# Fitting a minibinder to the loops of a DUF6942 protein

This site on a DUF6942 family protein from Pokkaliibacter poses a problem of mixed chemistry. Nearly all of it is loop, with greasy leucines and prolines lying beside aspartates, amides and open backbone. A binder must cover the nonpolar groups without stranding the polar ones away from water.

Target sequence: MLNTSLHLGSQAPHITLYIPHCPLLPPDVDPQYPNVPALINANSNHWRKILTIYAKLASPSADWRSYRDQQLLQHEALLCQSTSLAQHEGWHWVAGRANWEGLGMTHSQCQEIVTGQVWRKGSLLLTPYPDYRQFPNRLIDQLRPLLHT

Starting minibinder, 93 residues: NSNEALIKQYEVTAKSGKKLQVSGFYYNGYLSIFVRRVGEPKLKFKHAIKDPEKAKELMESFDEALALFIANAVEEGEKIDYELLIGFVKRQQ

The two are predicted to dock like this:
């Protein structure tokens, strides 16, 4: 089946993150059960930061590092360079303002839930790009309660 | 487009009686073959075809029959490479 995006992780995720760039995927990393440490090691520090923020948001506990390295993407999905939302249930987390436009999303019909930064419509979330400057721990703390309900 | 990702995946029962999931993943000109027991995240086998023409050829021919052949070859400890797989594909034509 032809696929216009790279899908990493769960086929039935509770969160799907949309990123406008693809990581280097080593050929020995299974996209359905990705070895996250191997993915991090094959890529620039940029991807370590994305996956760290993801783990901090998705982890059921404060031990985000163990979650990132051992569990992340087993129940979540990462879609890279997607041109449309997947038909997964759960949260659709579209990160980066340019990516909102690339997916045809406008925040004007969404509820602003974090001033100037995050908009929501149902299970759709529009957020800044996940780097530490635009997505600090303060923002993570604000979004975690929503994602864990 | 060279960045298109394709996956084909089959659950098969090998001659050993084991239920195996066999995946062919085509990305950036490589075909990666993954085998695991159904329901288990730990890989039993992995192999990559890194020649883009060979990878595309095998991906286009990747079906349940090839998946079962791979599963049996893994269980029997056969060396899996392009020549083994294309040989099977051609015998089916």
């Amino acid at each position: 089946m032809l696929n216009t995006s790279l899908h990493l992780g769960s086929q039935a995720p509770h969160i799907t993150l949309y990123i406008p760039h693809c990581p280097l995927l080593p050929p020995d990393v299974d996209p359905q059960y990705p070895n996250v440490p191997a993915l991090i090691n094959a890529n620039s520090n940029h991807w370590r930061k994305i996956l760290t923020i993801y783990a901090k948001l998705a982890s059921p506990s404060a031990d985000w590092r163990s979650y990132r390295d051992q569990q992340l993407l087993q129940h979540e999905a990462l879609l890279c360079q997607s041109t449309s939302l997947a038909q997964h249930e759960g949260w659709h987390w579209v990160a980066g303002r340019a990516n909102w436009e690339g997916l045809g999303m406008t925040h004007s019909q969404c509820q602003e839930i974090v001033t100037g930064q995050v908009w929501r419509k149902g299970s759709l979330l529009l957020t800044p790009y996940p780097d530490y400057r635009q997505f600090p721990n303060r923002l993570i703390d604000q979004l975690r309660p929503l994602l864990h309900t | 487009n060279s960045n298109e990702a394709l996956i084909k995946q089959y659950e098969v029962t090998a001659k050993s009686g084991k239920k195996l999931q066999v995946s062919g993943f085509y990305y950036n000109g490589y075909l990666s073959i993954f085998v695991r027991r159904v329901g288990e995240p730990k890989l039993k086998f992995k192999h990559a075809i890194k020649d883009p023409e060979k990878a595309k050829e095998l991906m286009e021919s990747f079906d349940e029959a090839l998946a079962l052949f791979i599963a049996n070859a893994v269980e029997e400890g056969e060396k899996i490479d392009y020549e083994l797989l294309i040989g099977f594909v051609k015998r089916q034509q």

Each mutant is made from the best design so far, called the template. All structures and outcomes here are computed predictions of the interface, not laboratory measurements.

## 1. F34G and A48V

Would F34G with A48V be a predicted gain or loss for binding?

Result: A large loss. In the template, Phe34 on strand 3 lies against the target's Asp28, Val29, Asp30 and Pro31, while Ala48 on strand 4 grazes target Pro27. The mutant cannot be placed reliably on the target. Removing the ring plausibly leaves a gap, though the two edits are not separated.

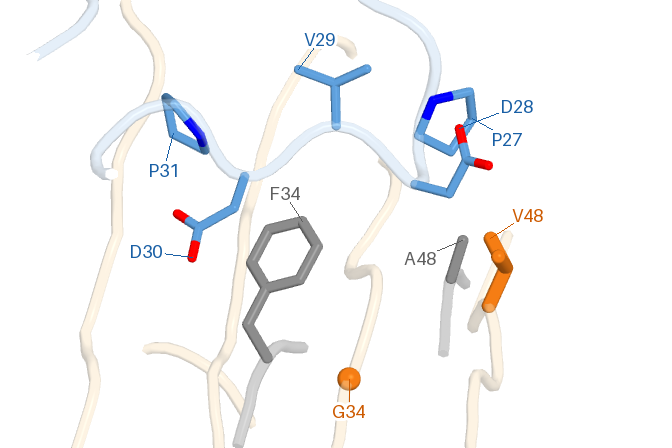
F34G and A48V beside target Pro27 to Pro31, with old side chains gray, new ones orange and target residues blue. In every panel, a dashed line is a polar contact in that particular model; the description keeps to bonds found in a majority of the models.

## 2. Y30S

Is it correct to say that Y30S outperforms the template in predicted binding?

Result: No, it underperforms badly. Binder Tyr30, on strand 3, rests on target Pro27, and with serine no dependable binding arrangement emerges. Aromatic rings pair well with proline, and serine is probably too small to substitute.

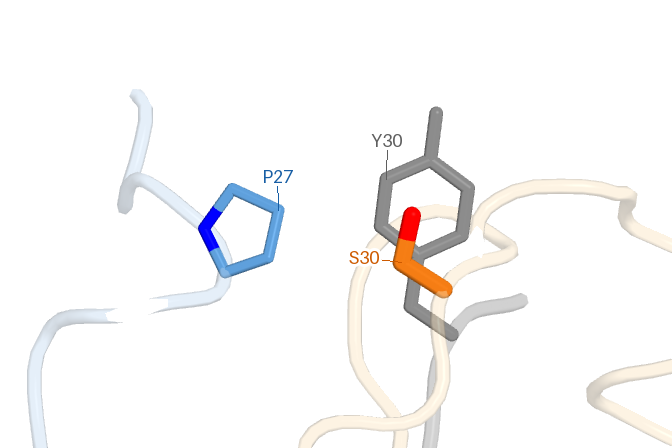
Y30S beside target Pro27.

## 3. K50I

Compare K50I with the template: which is expected to bind more tightly?

Result: Neither; they look equivalent. The binder's loop residue Lys50 only brushes target Pro27, and isoleucine makes no consistent contact. The position seems peripheral, and the edit is not kept.

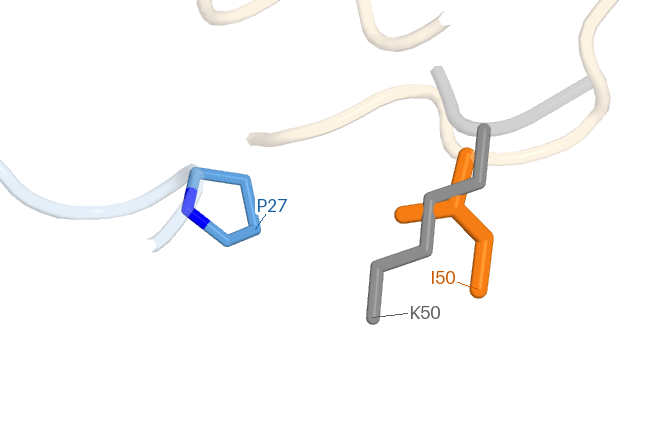
K50I near target Pro27.

## 4. A5I and R36K

Is A5I with R36K a favourable change for modelled binding?

Result: No, strongly unfavourable. The binder's loop residue Ala5 hydrogen-bonds backbone to backbone with target Asn3 and touches target Leu6. Binder Arg36, on strand 3, forms a salt bridge with target Asp30 and leans on target Tyr33. The mutant's placement is uncertain. Isoleucine may crowd the loop, or lysine may lack arginine's reach; either edit could be responsible.

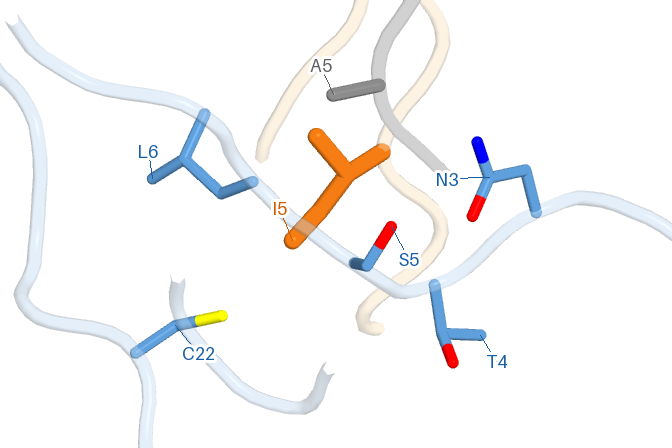
A5I with target Asn3 to Leu6 and Cys22.

## 5. Y27G and F34M

What is the predicted binding outcome of Y27G with F34M?

Result: A large reduction. Binder Tyr27, on strand 2, covers target Leu6 and Leu25, and binder Phe34 covers target Asp28 to Pro31. With both rings gone, no convincing complex forms. Lost packing is a likely cause, but it cannot be apportioned between the edits.

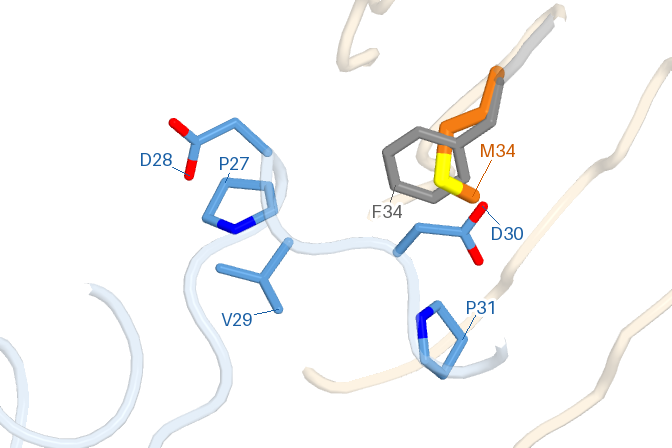
F34M, laid onto the earlier design's pose, with target Pro27 to Pro31.

## 6. F25W

Would F25W be a gain or a loss for computed binding?

Result: A heavy loss. Binder Phe25, on strand 2, nestles among target Leu6, Leu25 and Pro31. The tryptophan mutant finds no trustworthy fit, which suggests that this nonpolar patch cannot accommodate the larger ring system.

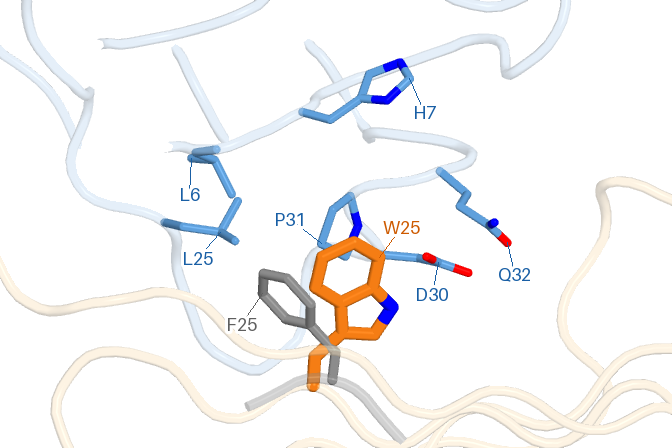
F25W among target residues including Leu6, Leu25 and Pro31.

## 7. F34K

Does F34K outperform the template in predicted binding?

Result: No, it falls far short. Binder Phe34 offers a flat face to target Asp28 to Pro31. Lysine might seem a match for the aspartates there, yet the mutant has no reliable docking. This stretch appears to need a ring's shape more than an opposite charge.

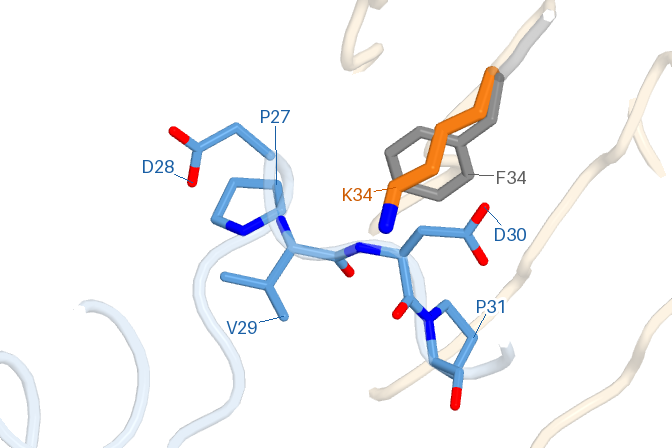
F34K, laid onto the earlier design's pose, beside target Pro27 to Pro31.

## 8. A5V

Which is predicted to bind more tightly, A5V or the template?

Result: The A5V mutant, by a wide margin. Binder Val5 keeps alanine's backbone pairing with target Asn3, adds a hydrogen bond from its backbone to that residue, and packs against target Thr4 instead of Leu6. Its compact, branched side chain may steady an extended backbone. This mutant becomes the template.

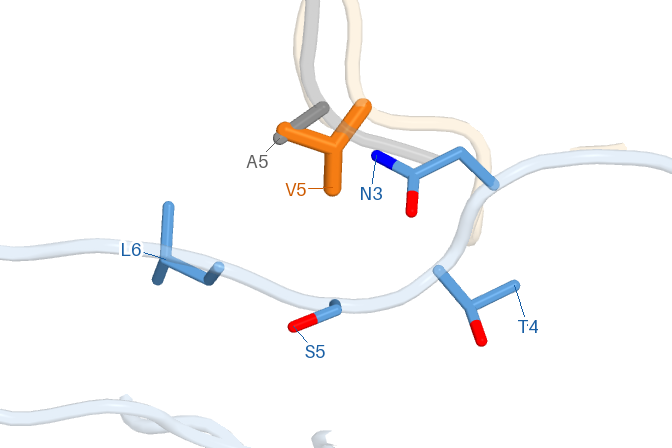
A5V beside target Asn3 to Leu6.

## 9. L43D

Could you say whether L43D is favourable for predicted binding?

Result: It is very unfavourable. The binder's loop residue Leu43 just reaches target Asp30, and the mutant cannot be positioned with confidence. Repulsion between neighbouring carboxylates is a reasonable explanation.

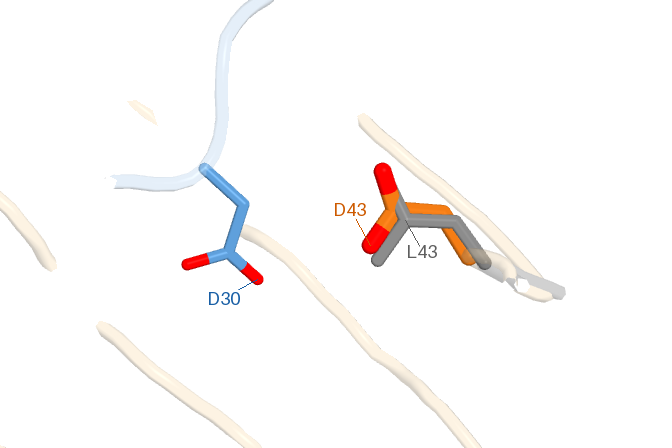
L43D near target Asp30.

## 10. F34I

What is the modelled binding outcome of F34I?

Result: A steep reduction. In this template, Phe34 lies along target Asp28, Val29 and Asp30; with isoleucine the complex is poorly defined. Hydrophobicity alone seems insufficient, perhaps because a branched chain cannot reproduce a broad, flat surface.

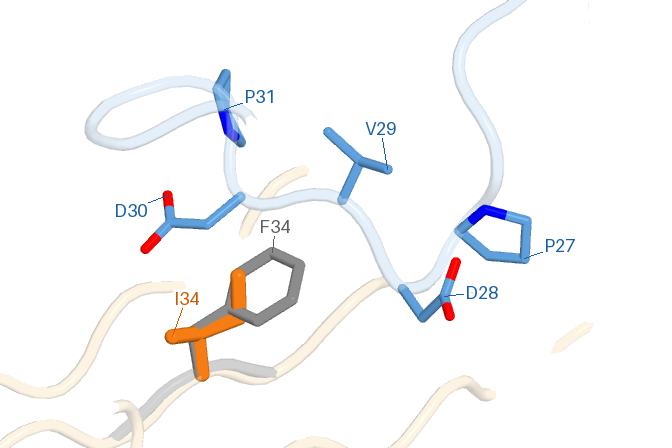
F34I, laid onto the earlier design's pose, with target Pro27 to Pro31.

## 11. N3L

Would N3L be a gain or a loss for expected binding?

Result: A large loss. The binder's own Asn3, in a loop, sits against target Thr4. Leucine merely skims the target's Asn3, Thr4, Cys22 and Gln81. Trading firm contact for glancing ones may contribute, but hardly explains so large a drop.

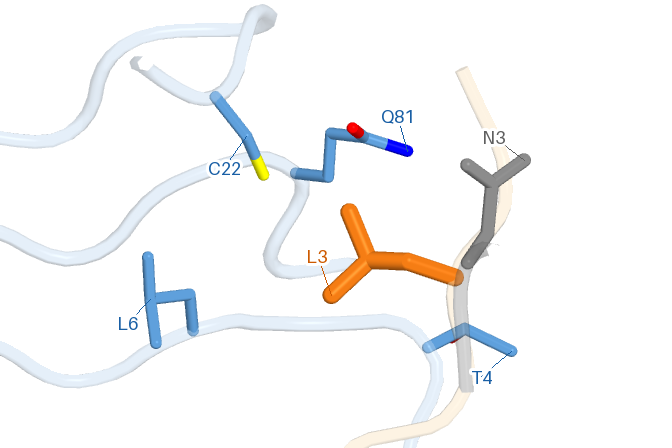
N3L with target Thr4, Leu6, Cys22 and Gln81.

## 12. F25W and Y27A

Is it correct that F25W with Y27A outperforms the template in computed binding?

Result: No, it does far worse. Binder Phe25 and Tyr27 share target Leu6 and Leu25; the first also meets target Pro31, and the second hydrogen-bonds to the backbone of target Pro23. The mutant has no credible placement. F25W fares badly alone, and shrinking its neighbour does not rescue it.

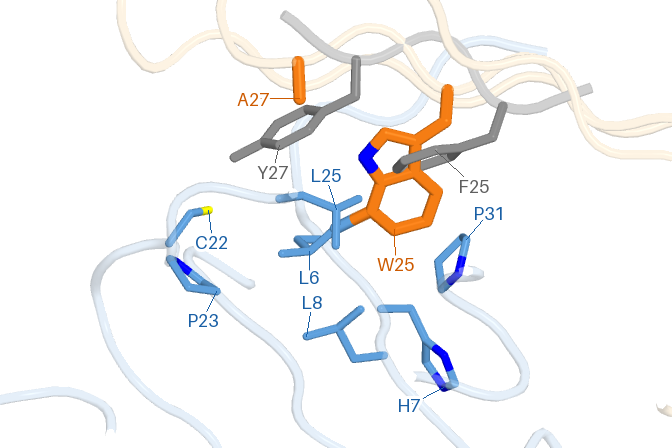
F25W and Y27A among target residues including Leu6, Pro23, Leu25 and Pro31.

## 13. L43N and K44I

Compare the mutant carrying L43N and K44I with the template: which is predicted to bind more tightly?

Result: The mutant. Where binder Leu43 grazes target Asp30, Asn43 hydrogen-bonds to it, as suits a neutral donor beside a carboxylate. Binder position 44, on strand 4, makes no lasting contact before or after. Binder Lys46 exchanges its packing and salt bridge with target Asp28 for a hydrogen bond to that residue's backbone. Neither edit is isolated, and both enter the template.

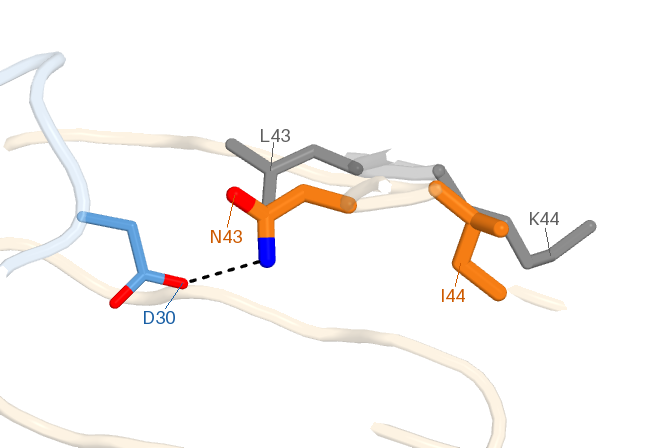
L43N and K44I with target Asp30.

## 14. Q9R

Is Q9R a favourable change for predicted binding?

Result: Yes, favourable. Binder Gln9, on strand 1, hydrogen-bonds to target Gln32. Arginine does so too and also lies against it, probably thanks to its longer side chain. Elsewhere, binder Lys46 regains its packing against target Asp28. The edit is carried forward.

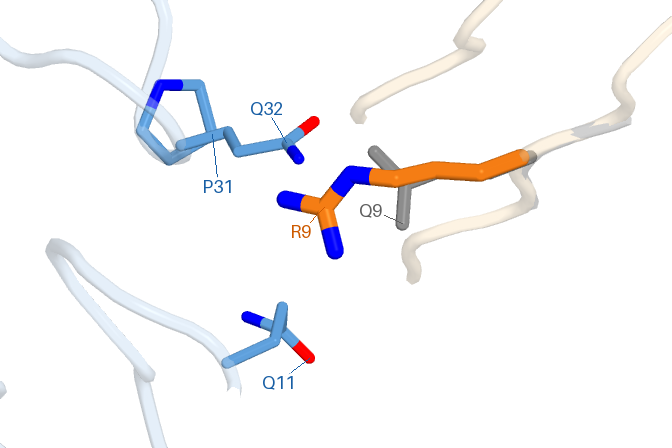
Q9R with target Gln11, Pro31 and Gln32.

## 15. Y27R

What is the expected binding outcome of Y27R?

Result: A reduction. Binder Arg27 preserves tyrosine's hydrogen bond to the backbone of target Pro23 but no longer covers target Leu6 and Leu25. Binder Val5 also loses target Ser5 and Leu6, and binder Phe34 loses target Pro31, although binder Arg36 gains a hydrogen bond to target Gln32. The leucines apparently prefer a ring to a charged chain, and the template stands.

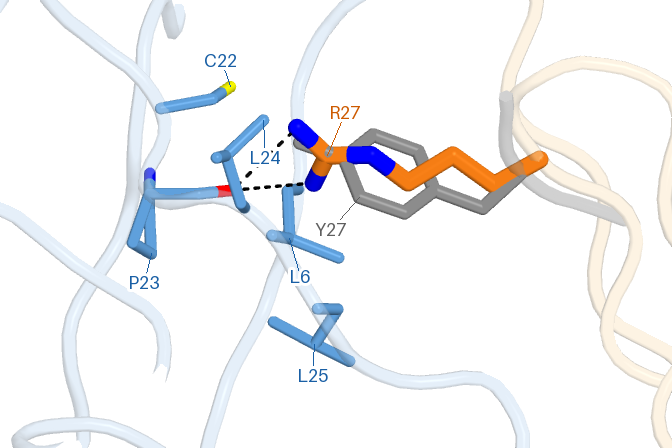
Y27R with target Leu6 and Cys22 to Leu25.

## What this target wants

The best design is mutant 14, carrying A5V, Q9R, L43N and K44I. It is predicted to bind far better than the start, with a confidently modelled interface.

Final sequence: NSNEVLIKRYEVTAKSGKKLQVSGFYYNGYLSIFVRRVGEPKNIFKHAIKDPEKAKELMESFDEALALFIANAVEEGEKIDYELLIGFVKRQQ

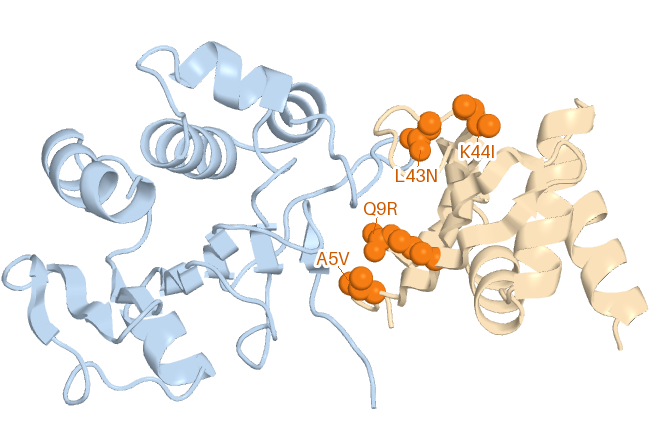
The whole final complex, with the target pale blue, the binder pale orange and side chains that differ from the start as orange spheres.

The predictions favour an aromatic centre on the binder's strands: Phe25 and Tyr27 over target Leu6 and Leu25, Tyr30 on target Pro27, and Phe34 along target Asp28 to Pro31. Nearby, they favour valine at binder position 5, whose backbone pairs with target Asn3.

Around this centre they favour hydrogen-bond donors. Binder Arg9 engages target Gln32, binder Arg36 and Asn43 meet target Asp30, and binder Ser32 and Lys46 reach the target backbone at Pro27 and Asp28. Of these, only Arg9 is supported by a single edit.

The predictions argue against tryptophan at binder position 25, arginine at 27, serine at 30, nonaromatic side chains at 34, leucine at 3 and aspartate at 43. The pattern they reward is a set of closely fitting rings, bordered by neutral or positive partners for the target's polar groups.